Researcher: Here are the two chains. The target is a DUF3299 domain-containing protein from Burkholderiales, and the binder is a nanobody, numbered here sequentially along its chain.

Target: MHSPLSPFAPLAARADVVAWSVLTDIKTQIQNRRIVPVYTPAVAALNQKTQRLQGFMVPLGPGEQQRHFLLASVPPTCAFCTPGGPESMVEVRTREPVKYSLNAVVVEGKFHVLQNDPYGLYYRITEAVGVK

Starting binder: QVQLQESGGGLVQAGGSLRLSCAASGRTDSTKSMGWFRQAPGTEREFVAAINVILGGTYYADSVKGRFTISIDKAKNTVYLQMNSLKPEDTAVYYCAASESYVLSLDGPYWGQGTQVTVSS

The predicted pose of the binder on its target:
Amino acid sequence: MHSPLSPFAPLAARADVVAWSVLTDIKTQIQNRRIVPVYTPAVAALNQKTQRLQGFMVPLGPGEQQRHFLLASVPPTCAFCTPGGPESMVEVRTREPVKYSLNAVVVEGKFHVLQNDPYGLYYRITEAVGVK
Amino acid sequence: QVQLQESGGGLVQAGGSLRLSCAASGRTDSTKSMGWFRQAPGTEREFVAAINVILGGTYYADSVKGRFTISIDKAKNTVYLQMNSLKPEDTAVYYCAASESYVLSLDGPYWGQGTQVTVSS
């Protein structure tokens, strides 16, 4: 759930995409002096399957044609949006480039629920393509 | 490659407040998370609070939830820890940490030199 007063209003619910509320409704715990995610059965059920996600692009490199970016539940430039972390982002590795947009985009690809990711990511979608 | 400078520590009576600052300099463009750990004499360094630099999400140790607030000023590359309702058990050296990981841990972050917080009863 993000701020109701943002000019970047909450993403409209879509039946064809995974809801951010499913991805963000997880707990963390301290394990071996690290903060680690405790995934729900709903999240685990998404693993290794084709999923569609809607969100805002956070580029990881220069240029308009993006092959590697984060997809976030709120725009990263929105001062009024509800803050988020790894539970509110998905690393996207595309099969075909996605043109950078300030508006929400939809991607489809193989979804991964990560364990012990070296950069602390929780979610990744691979072989992703942009969809309308 | 990241240098961290803490400030704002000191002596305060129980129930009081302090605000810690941590200014980051150097190669800060790869920093994904920042936060605070603390270490009291004779104990191990323990997690206090963390913030995701990209999306601003915050995380707190159970012992400080509701009393401490972490925030960031991205323009100044500075993270703050507002500590309210301080207790003698909060007495420790507070260390700023910065990491290239989206999740902060004891392994792999850059550390500041620490700032002493002393809460008298």

Which part of the target is in play?

Modeller: A patch of strands and loops. The strands supply the target's Ile30, Arg34, Ile35, Val58, Leu70 and Met89. The loops supply its Arg33, Leu60, Thr82 to Pro86, and Tyr119 to Tyr122. So it is mostly greasy, with two arginines and a glycine-rich loop. Both the structures and the outcomes I describe are computed at the modelled interface, not measured, so real binding remains unknown.

Researcher: Trial 1 is tyrosine 102 to arginine, in the binder's CDR3. Does it leave binding intact?

Modeller: No, it is predicted to impair binding, so the starting binder stays the reference. Neither version is placed reliably on the target, so contacts can't explain the drop. One inference is that a charged side chain suits a greasy surface less well than an aromatic one.

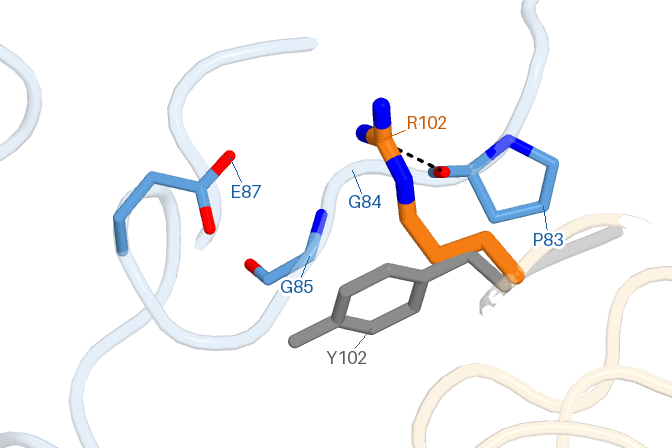
Tyrosine 102 to arginine, with the old side chain gray, the new one orange and the target's Pro83, Gly84, Gly85 and Glu87 blue; the old binder is laid onto the new pose. Here and below, any dashes link polar atoms that lie close in one sampled model; some don't hold up in repeat predictions, and the text doesn't count them.

Researcher: Trial 2 moves to CDR2: leucine 55 to glycine. Harmful or helpful to the complex with the target?

Modeller: Harmful, by prediction, and the reference is unchanged. The placement is again uncertain before and after. Glycine removes the whole greasy side chain, which may be the cost.

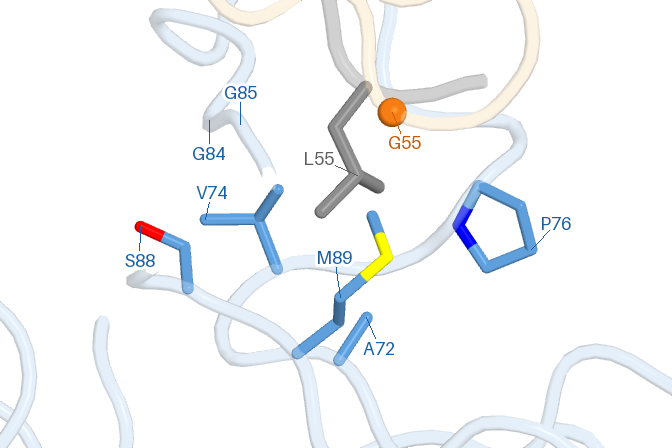
Leucine 55 to glycine, near the target's Ala72, Val74, Pro76, Gly84, Gly85, Ser88 and Met89.

Researcher: Before I put trial 3, glycine 57 to histidine, on the order sheet, tell me: does it hurt binding to the target?

Modeller: Yes, predicted binding suffers, and the mutation is not kept. This is also CDR2, and there is still no dependable pose to read contacts from. Histidine adds bulk where glycine has none, which may be hard to accommodate.

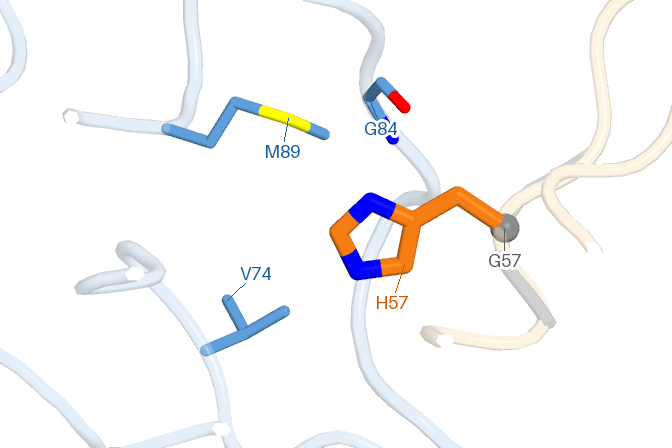
Glycine 57 to histidine, near the target's Val74, Gly84 and Met89, with the old binder laid onto the new pose.

Researcher: Trial 4 is leucine 106 to glutamine, in CDR3. Does the binder bind the target better with it?

Modeller: No, about the same in the predictions, so the reference keeps leucine. With neither pose trustworthy, the contacts don't say why swapping a greasy side chain for a polar one matters so little here.

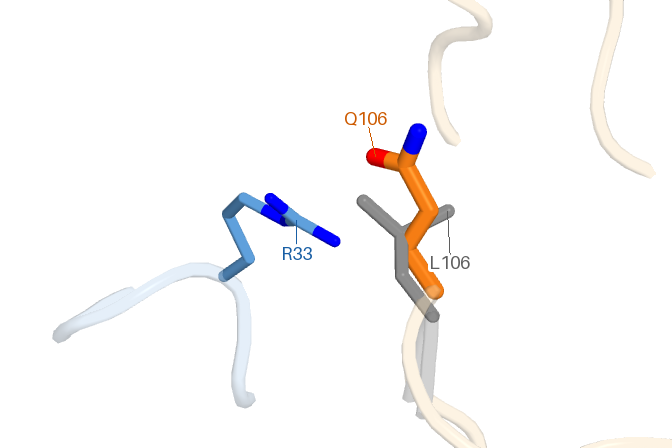
Leucine 106 to glutamine, beside the target's Arg33.

Researcher: Trial 5 is valine 103 to glutamine, also in CDR3. Does that leave binding intact?

Modeller: Yes, and it is predicted to improve it greatly. This binder becomes the reference. Valine 103 had no reliable contacts. Gln103 is modelled with its side chain hydrogen-bonded to the backbone of the target's Ile35 and also bonded to the target's Tyr122, while lying against Ile35, Pro86, Gly120 and Tyr122. A likely reason is that glutamine can form side-chain hydrogen bonds and valine cannot.

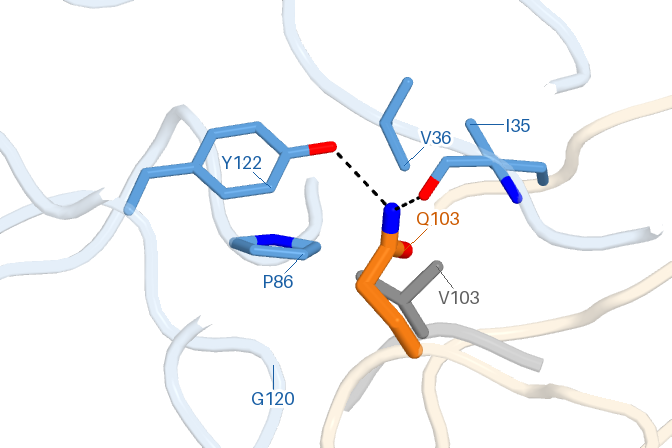
Valine 103 to glutamine, near the target's Ile35, Val36, Pro86, Gly120 and Tyr122.

Researcher: With Gln103 in the reference, trial 6 is tyrosine 59 to glycine, in CDR2. Harmful or helpful?

Modeller: Harmful, by prediction, so Tyr59 stays. It rests on the target's Ile35 and hydrogen-bonds to the target's Glu87; glycine has no lasting contact. The whole pose shifts too. The binder's Phe47 leaves Ile35 and its Asn52 leaves Gly85, while Ser105 gains a hydrogen bond to the backbone of Ile35. Losing the entire side chain is the plausible cause.

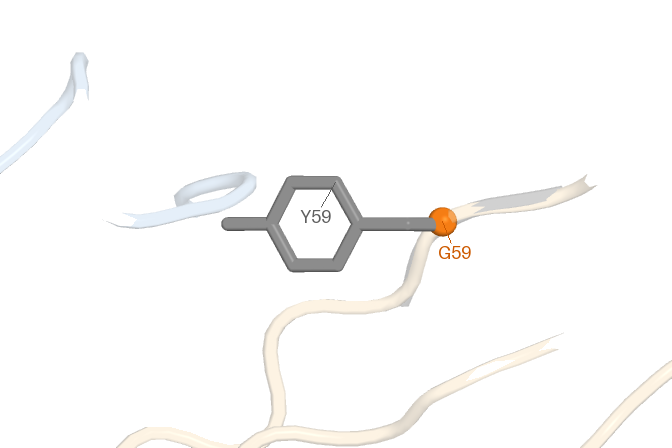
Tyrosine 59 to glycine, with the old binder laid onto the new pose; no target residue is close enough to be drawn.

Researcher: Before I put trial 7, leucine 106 to phenylalanine, on the order sheet: does it hurt binding to the target?

Modeller: No, it is predicted to help, and Phe106 joins Gln103 in the reference. Both side chains lie against the target's Arg33, and Gln103 even loses its packing on Tyr122. The contact list therefore doesn't account for the gain; phenylalanine's larger aromatic surface may simply cover this spot better.

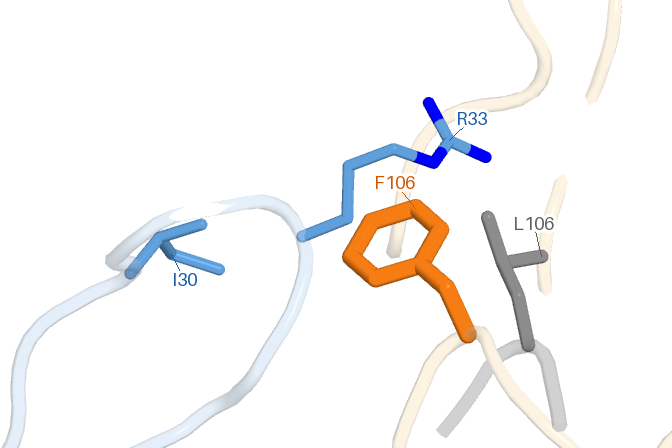
Leucine 106 to phenylalanine, near the target's Ile30 and Arg33.

Researcher: Trial 8 is tyrosine 59 to valine. Does the binder bind the target better with it?

Modeller: No, far worse in the predictions, and the reference stands. In it, Tyr59 hydrogen-bonds to the target's Glu87. Valine makes no stable contact, and the binder's Ile54 also comes away from the target's Met89. Valine's side chain cannot hydrogen-bond, which may explain part of the loss.

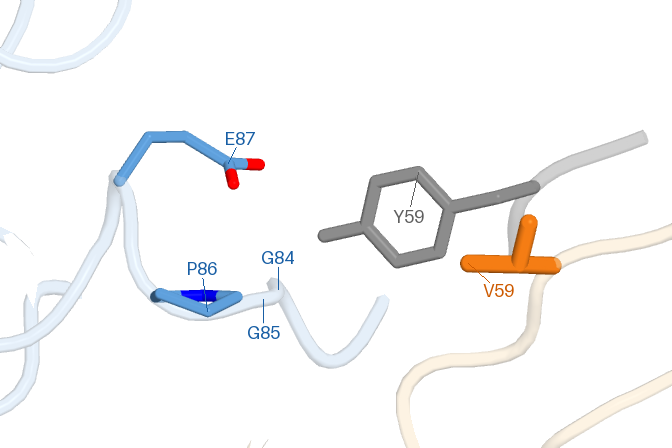
Tyrosine 59 to valine, near the target's Gly84, Gly85, Pro86 and Glu87.

Researcher: Arginine can hydrogen-bond. In trial 9, does tyrosine 59 to arginine leave binding intact?

Modeller: No, it is predicted to impair binding, and Tyr59 remains. Arg59 loses the bond to the target's Glu87 and only grazes Thr28 and Ile35. The pose shifts: Asn52 and Ile54 of the binder lose their contacts with Gly85 and Met89, while Phe106 gains Ile30. Hydrogen-bonding ability alone, then, seems not to replace tyrosine, perhaps because the aromatic ring matters too.

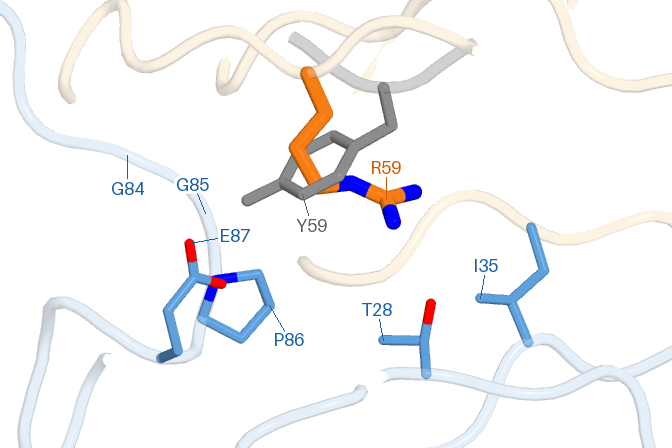
Tyrosine 59 to arginine, near the target's Thr28, Ile35, Gly84, Gly85, Pro86 and Glu87.

Researcher: Trial 10 is tyrosine 102 to phenylalanine, which removes just the hydroxyl. Harmful or helpful?

Modeller: Harmful, by prediction, so the reference is unchanged. Tyr102 sits among the target's Leu70, Met89, Tyr119 and Leu121, with a backbone-to-backbone hydrogen bond to Tyr119. Phe102 keeps all of that except the packing on Tyr119. The hydroxyl therefore appears to be worth something, though no hydrogen bond from it is modelled.

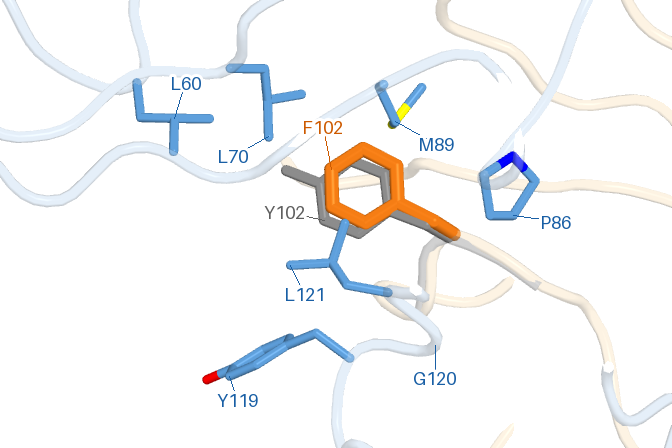
Tyrosine 102 to phenylalanine, near the target's Leu60, Leu70, Pro86, Met89, Tyr119, Gly120 and Leu121.

Researcher: Before I put trial 11, leucine 55 to proline, on the order sheet: does it hurt binding to the target?

Modeller: Yes, predicted binding suffers badly, and Leu55 stays. It touches the target's Ala72, Pro76, Gly84, Ser88 and Met89, and its backbone hydrogen-bonds with that of Gly84. With proline, no reliable placement remains. Proline's rigid backbone may not suit this loop.

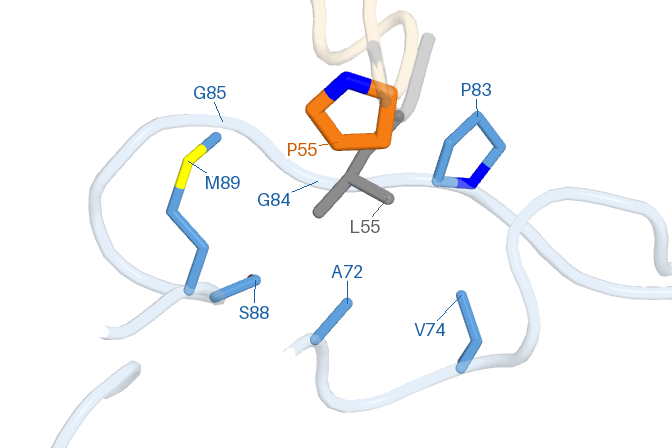
Leucine 55 to proline, near the target's Ala72, Val74, Pro83, Gly84, Gly85, Ser88 and Met89.

Researcher: Trial 12 is tyrosine 102 to isoleucine. Does the binder bind the target better with it?

Modeller: No, far worse in the predictions, so Tyr102 stays. Ile102 keeps the backbone bond to the target's Tyr119 and the packing on Met89 and Leu121. It gains Pro86 but gives up Leu70 and the packing on Tyr119. Elsewhere, Tyr59 loses its bond to Glu87, despite a few new contacts from other binder residues. Greasiness without an aromatic ring seems insufficient here.

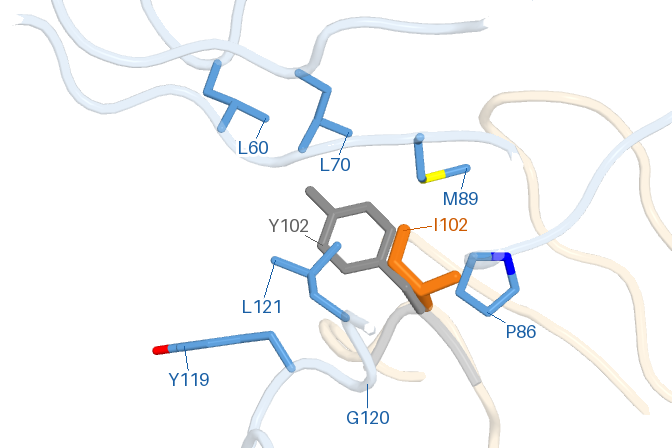
Tyrosine 102 to isoleucine, near the target's Leu60, Leu70, Pro86, Met89, Tyr119, Gly120 and Leu121.

Researcher: And trial 13, tyrosine 102 to asparagine: does it leave binding intact?

Modeller: No, it is predicted to impair binding severely, and it is not carried forward. The model no longer places the binder dependably. Asparagine is small and polar, a likely mismatch for the target's Leu70, Met89 and Leu121.

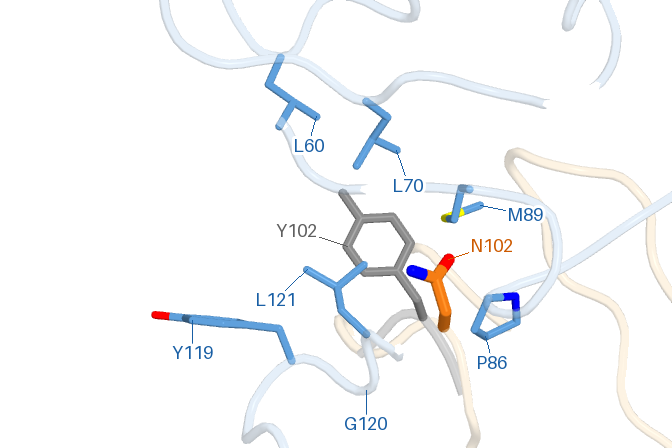
Tyrosine 102 to asparagine, near the target's Leu60, Leu70, Pro86, Met89, Tyr119, Gly120 and Leu121, with the variant laid onto the earlier design's pose.

Researcher: Trial 14 repeats leucine 55 to glycine, now on the reference with Gln103 and Phe106. Harmful or helpful?

Modeller: Harmful, and by a wide margin in the predictions; the reference holds. Leu55's contacts with the target's Ala72, Pro76, Gly84, Ser88 and Met89 give way to an unreliable pose. As before, the missing greasy side chain is the probable cause.

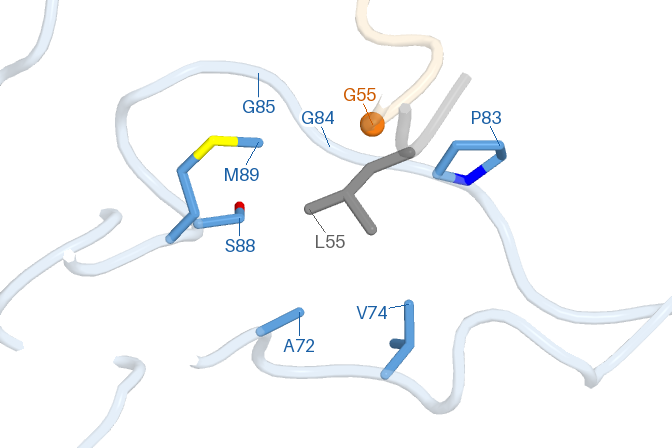
Leucine 55 to glycine on the later reference, near the target's Ala72, Val74, Pro83, Gly84, Gly85, Ser88 and Met89.

Researcher: Before I put trial 15, glycine 57 to aspartate, on the order sheet: does it hurt binding to the target?

Modeller: Yes, predicted binding suffers heavily, and Gly57 stays. Its backbone hydrogen-bonds with that of the target's Gly84; with aspartate, no trustworthy pose survives. Aspartate, like histidine earlier, adds a side chain that this spot may not have room for.

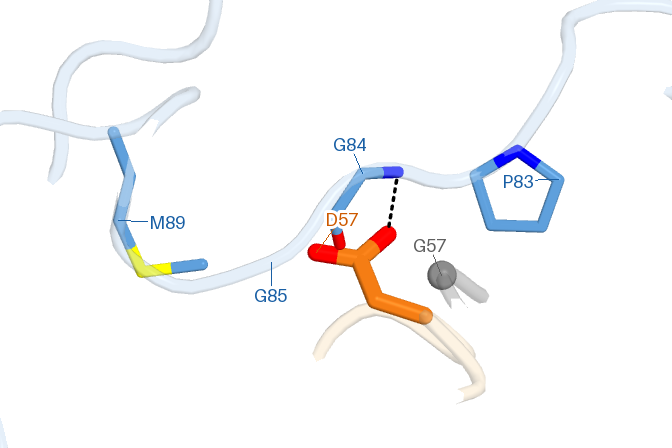
Glycine 57 to aspartate, near the target's Pro83, Gly84, Gly85 and Met89.

Researcher: Trial 16 is leucine 55 to isoleucine. Does the binder bind the target better with it?

Modeller: Yes, better by prediction, and Ile55 enters the reference. The pose shifts, and Ile55 itself touches less, just the target's Val58 and Met89. The backbone bonds from residues 55 and 57 to Gly84 go, but binder Thr58 gains one with Pro83, and Tyr59 now lies on Gly85 and Pro86. The benefit may come from this rearrangement, with a greasy side chain still in place.

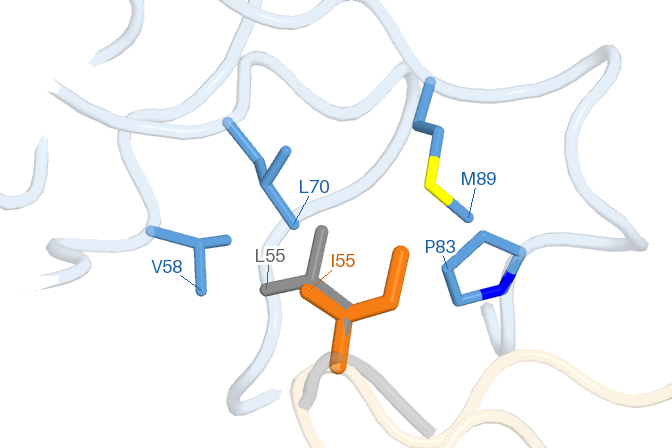
Leucine 55 to isoleucine, near the target's Val58, Leu70, Pro83 and Met89, with the old binder laid onto the new pose.

Researcher: Trial 17 is isoleucine 55 to phenylalanine. Does that leave binding intact?

Modeller: No, it is predicted to impair binding severely, so Ile55 stays. Phe55 touches more of the target: Ala72, Pro76, Gly84 and Met89, plus a backbone bond to Gly84. But the pose shifts back, losing Thr58's bond to Pro83 and Tyr59's packing on Gly85 and Pro86. The ring may be too bulky here, though the contacts don't settle it.

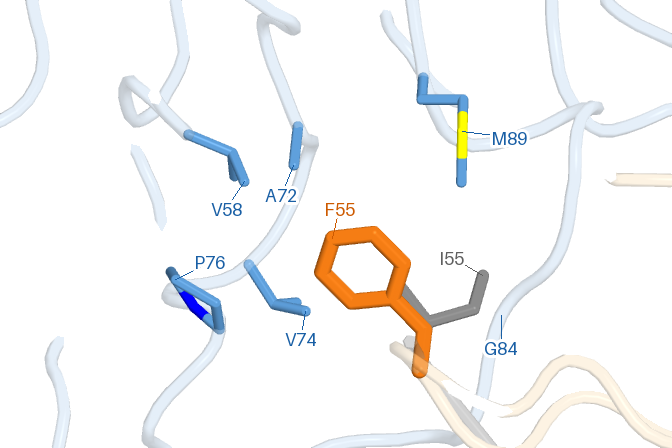
Isoleucine 55 to phenylalanine, near the target's Val58, Ala72, Val74, Pro76, Gly84 and Met89, with the old binder laid onto the new pose.

Researcher: Which binder comes out best overall?

Modeller: The one carrying leucine 55 to isoleucine, valine 103 to glutamine and leucine 106 to phenylalanine. It is predicted to be far better than the start, with a confidently modelled interface.

Best binder: QVQLQESGGGLVQAGGSLRLSCAASGRTDSTKSMGWFRQAPGTEREFVAAINVIIGGTYYADSVKGRFTISIDKAKNTVYLQMNSLKPEDTAVYYCAASESYQLSFDGPYWGQGTQVTVSS

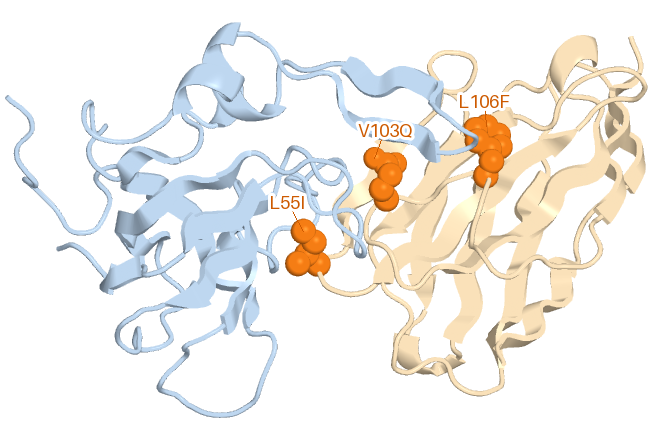
The whole final complex, with the target pale blue, the binder pale orange and the side chains that differ from the start shown as orange spheres.

Researcher: So what does this target want from a binder?

Modeller: The predictions favor a CDR3 that does most of the work. Position 102 wants tyrosine, set among the target's Leu70, Met89, Tyr119 and Leu121; phenylalanine falls short, and isoleucine, asparagine and arginine also lose. Position 103 favors glutamine, which can hydrogen-bond to Tyr122 and the backbone of Ile35. Position 106 favors phenylalanine against Ile30, Arg33 and Ile35. Ser101, Ser105 and Asp107 also make modelled hydrogen bonds, but no trial changes them.

In CDR2, position 55 wants a mid-sized greasy side chain, with isoleucine ahead of leucine; avoid glycine, proline and phenylalanine. Keep glycine at 57, since both side chains tried there hurt. Keep tyrosine at 59, where glycine, valine and arginine all lose. And don't judge a mutation by how much it touches: Ile55 touches less of the target than Leu55 or Phe55, yet is predicted to be better than either.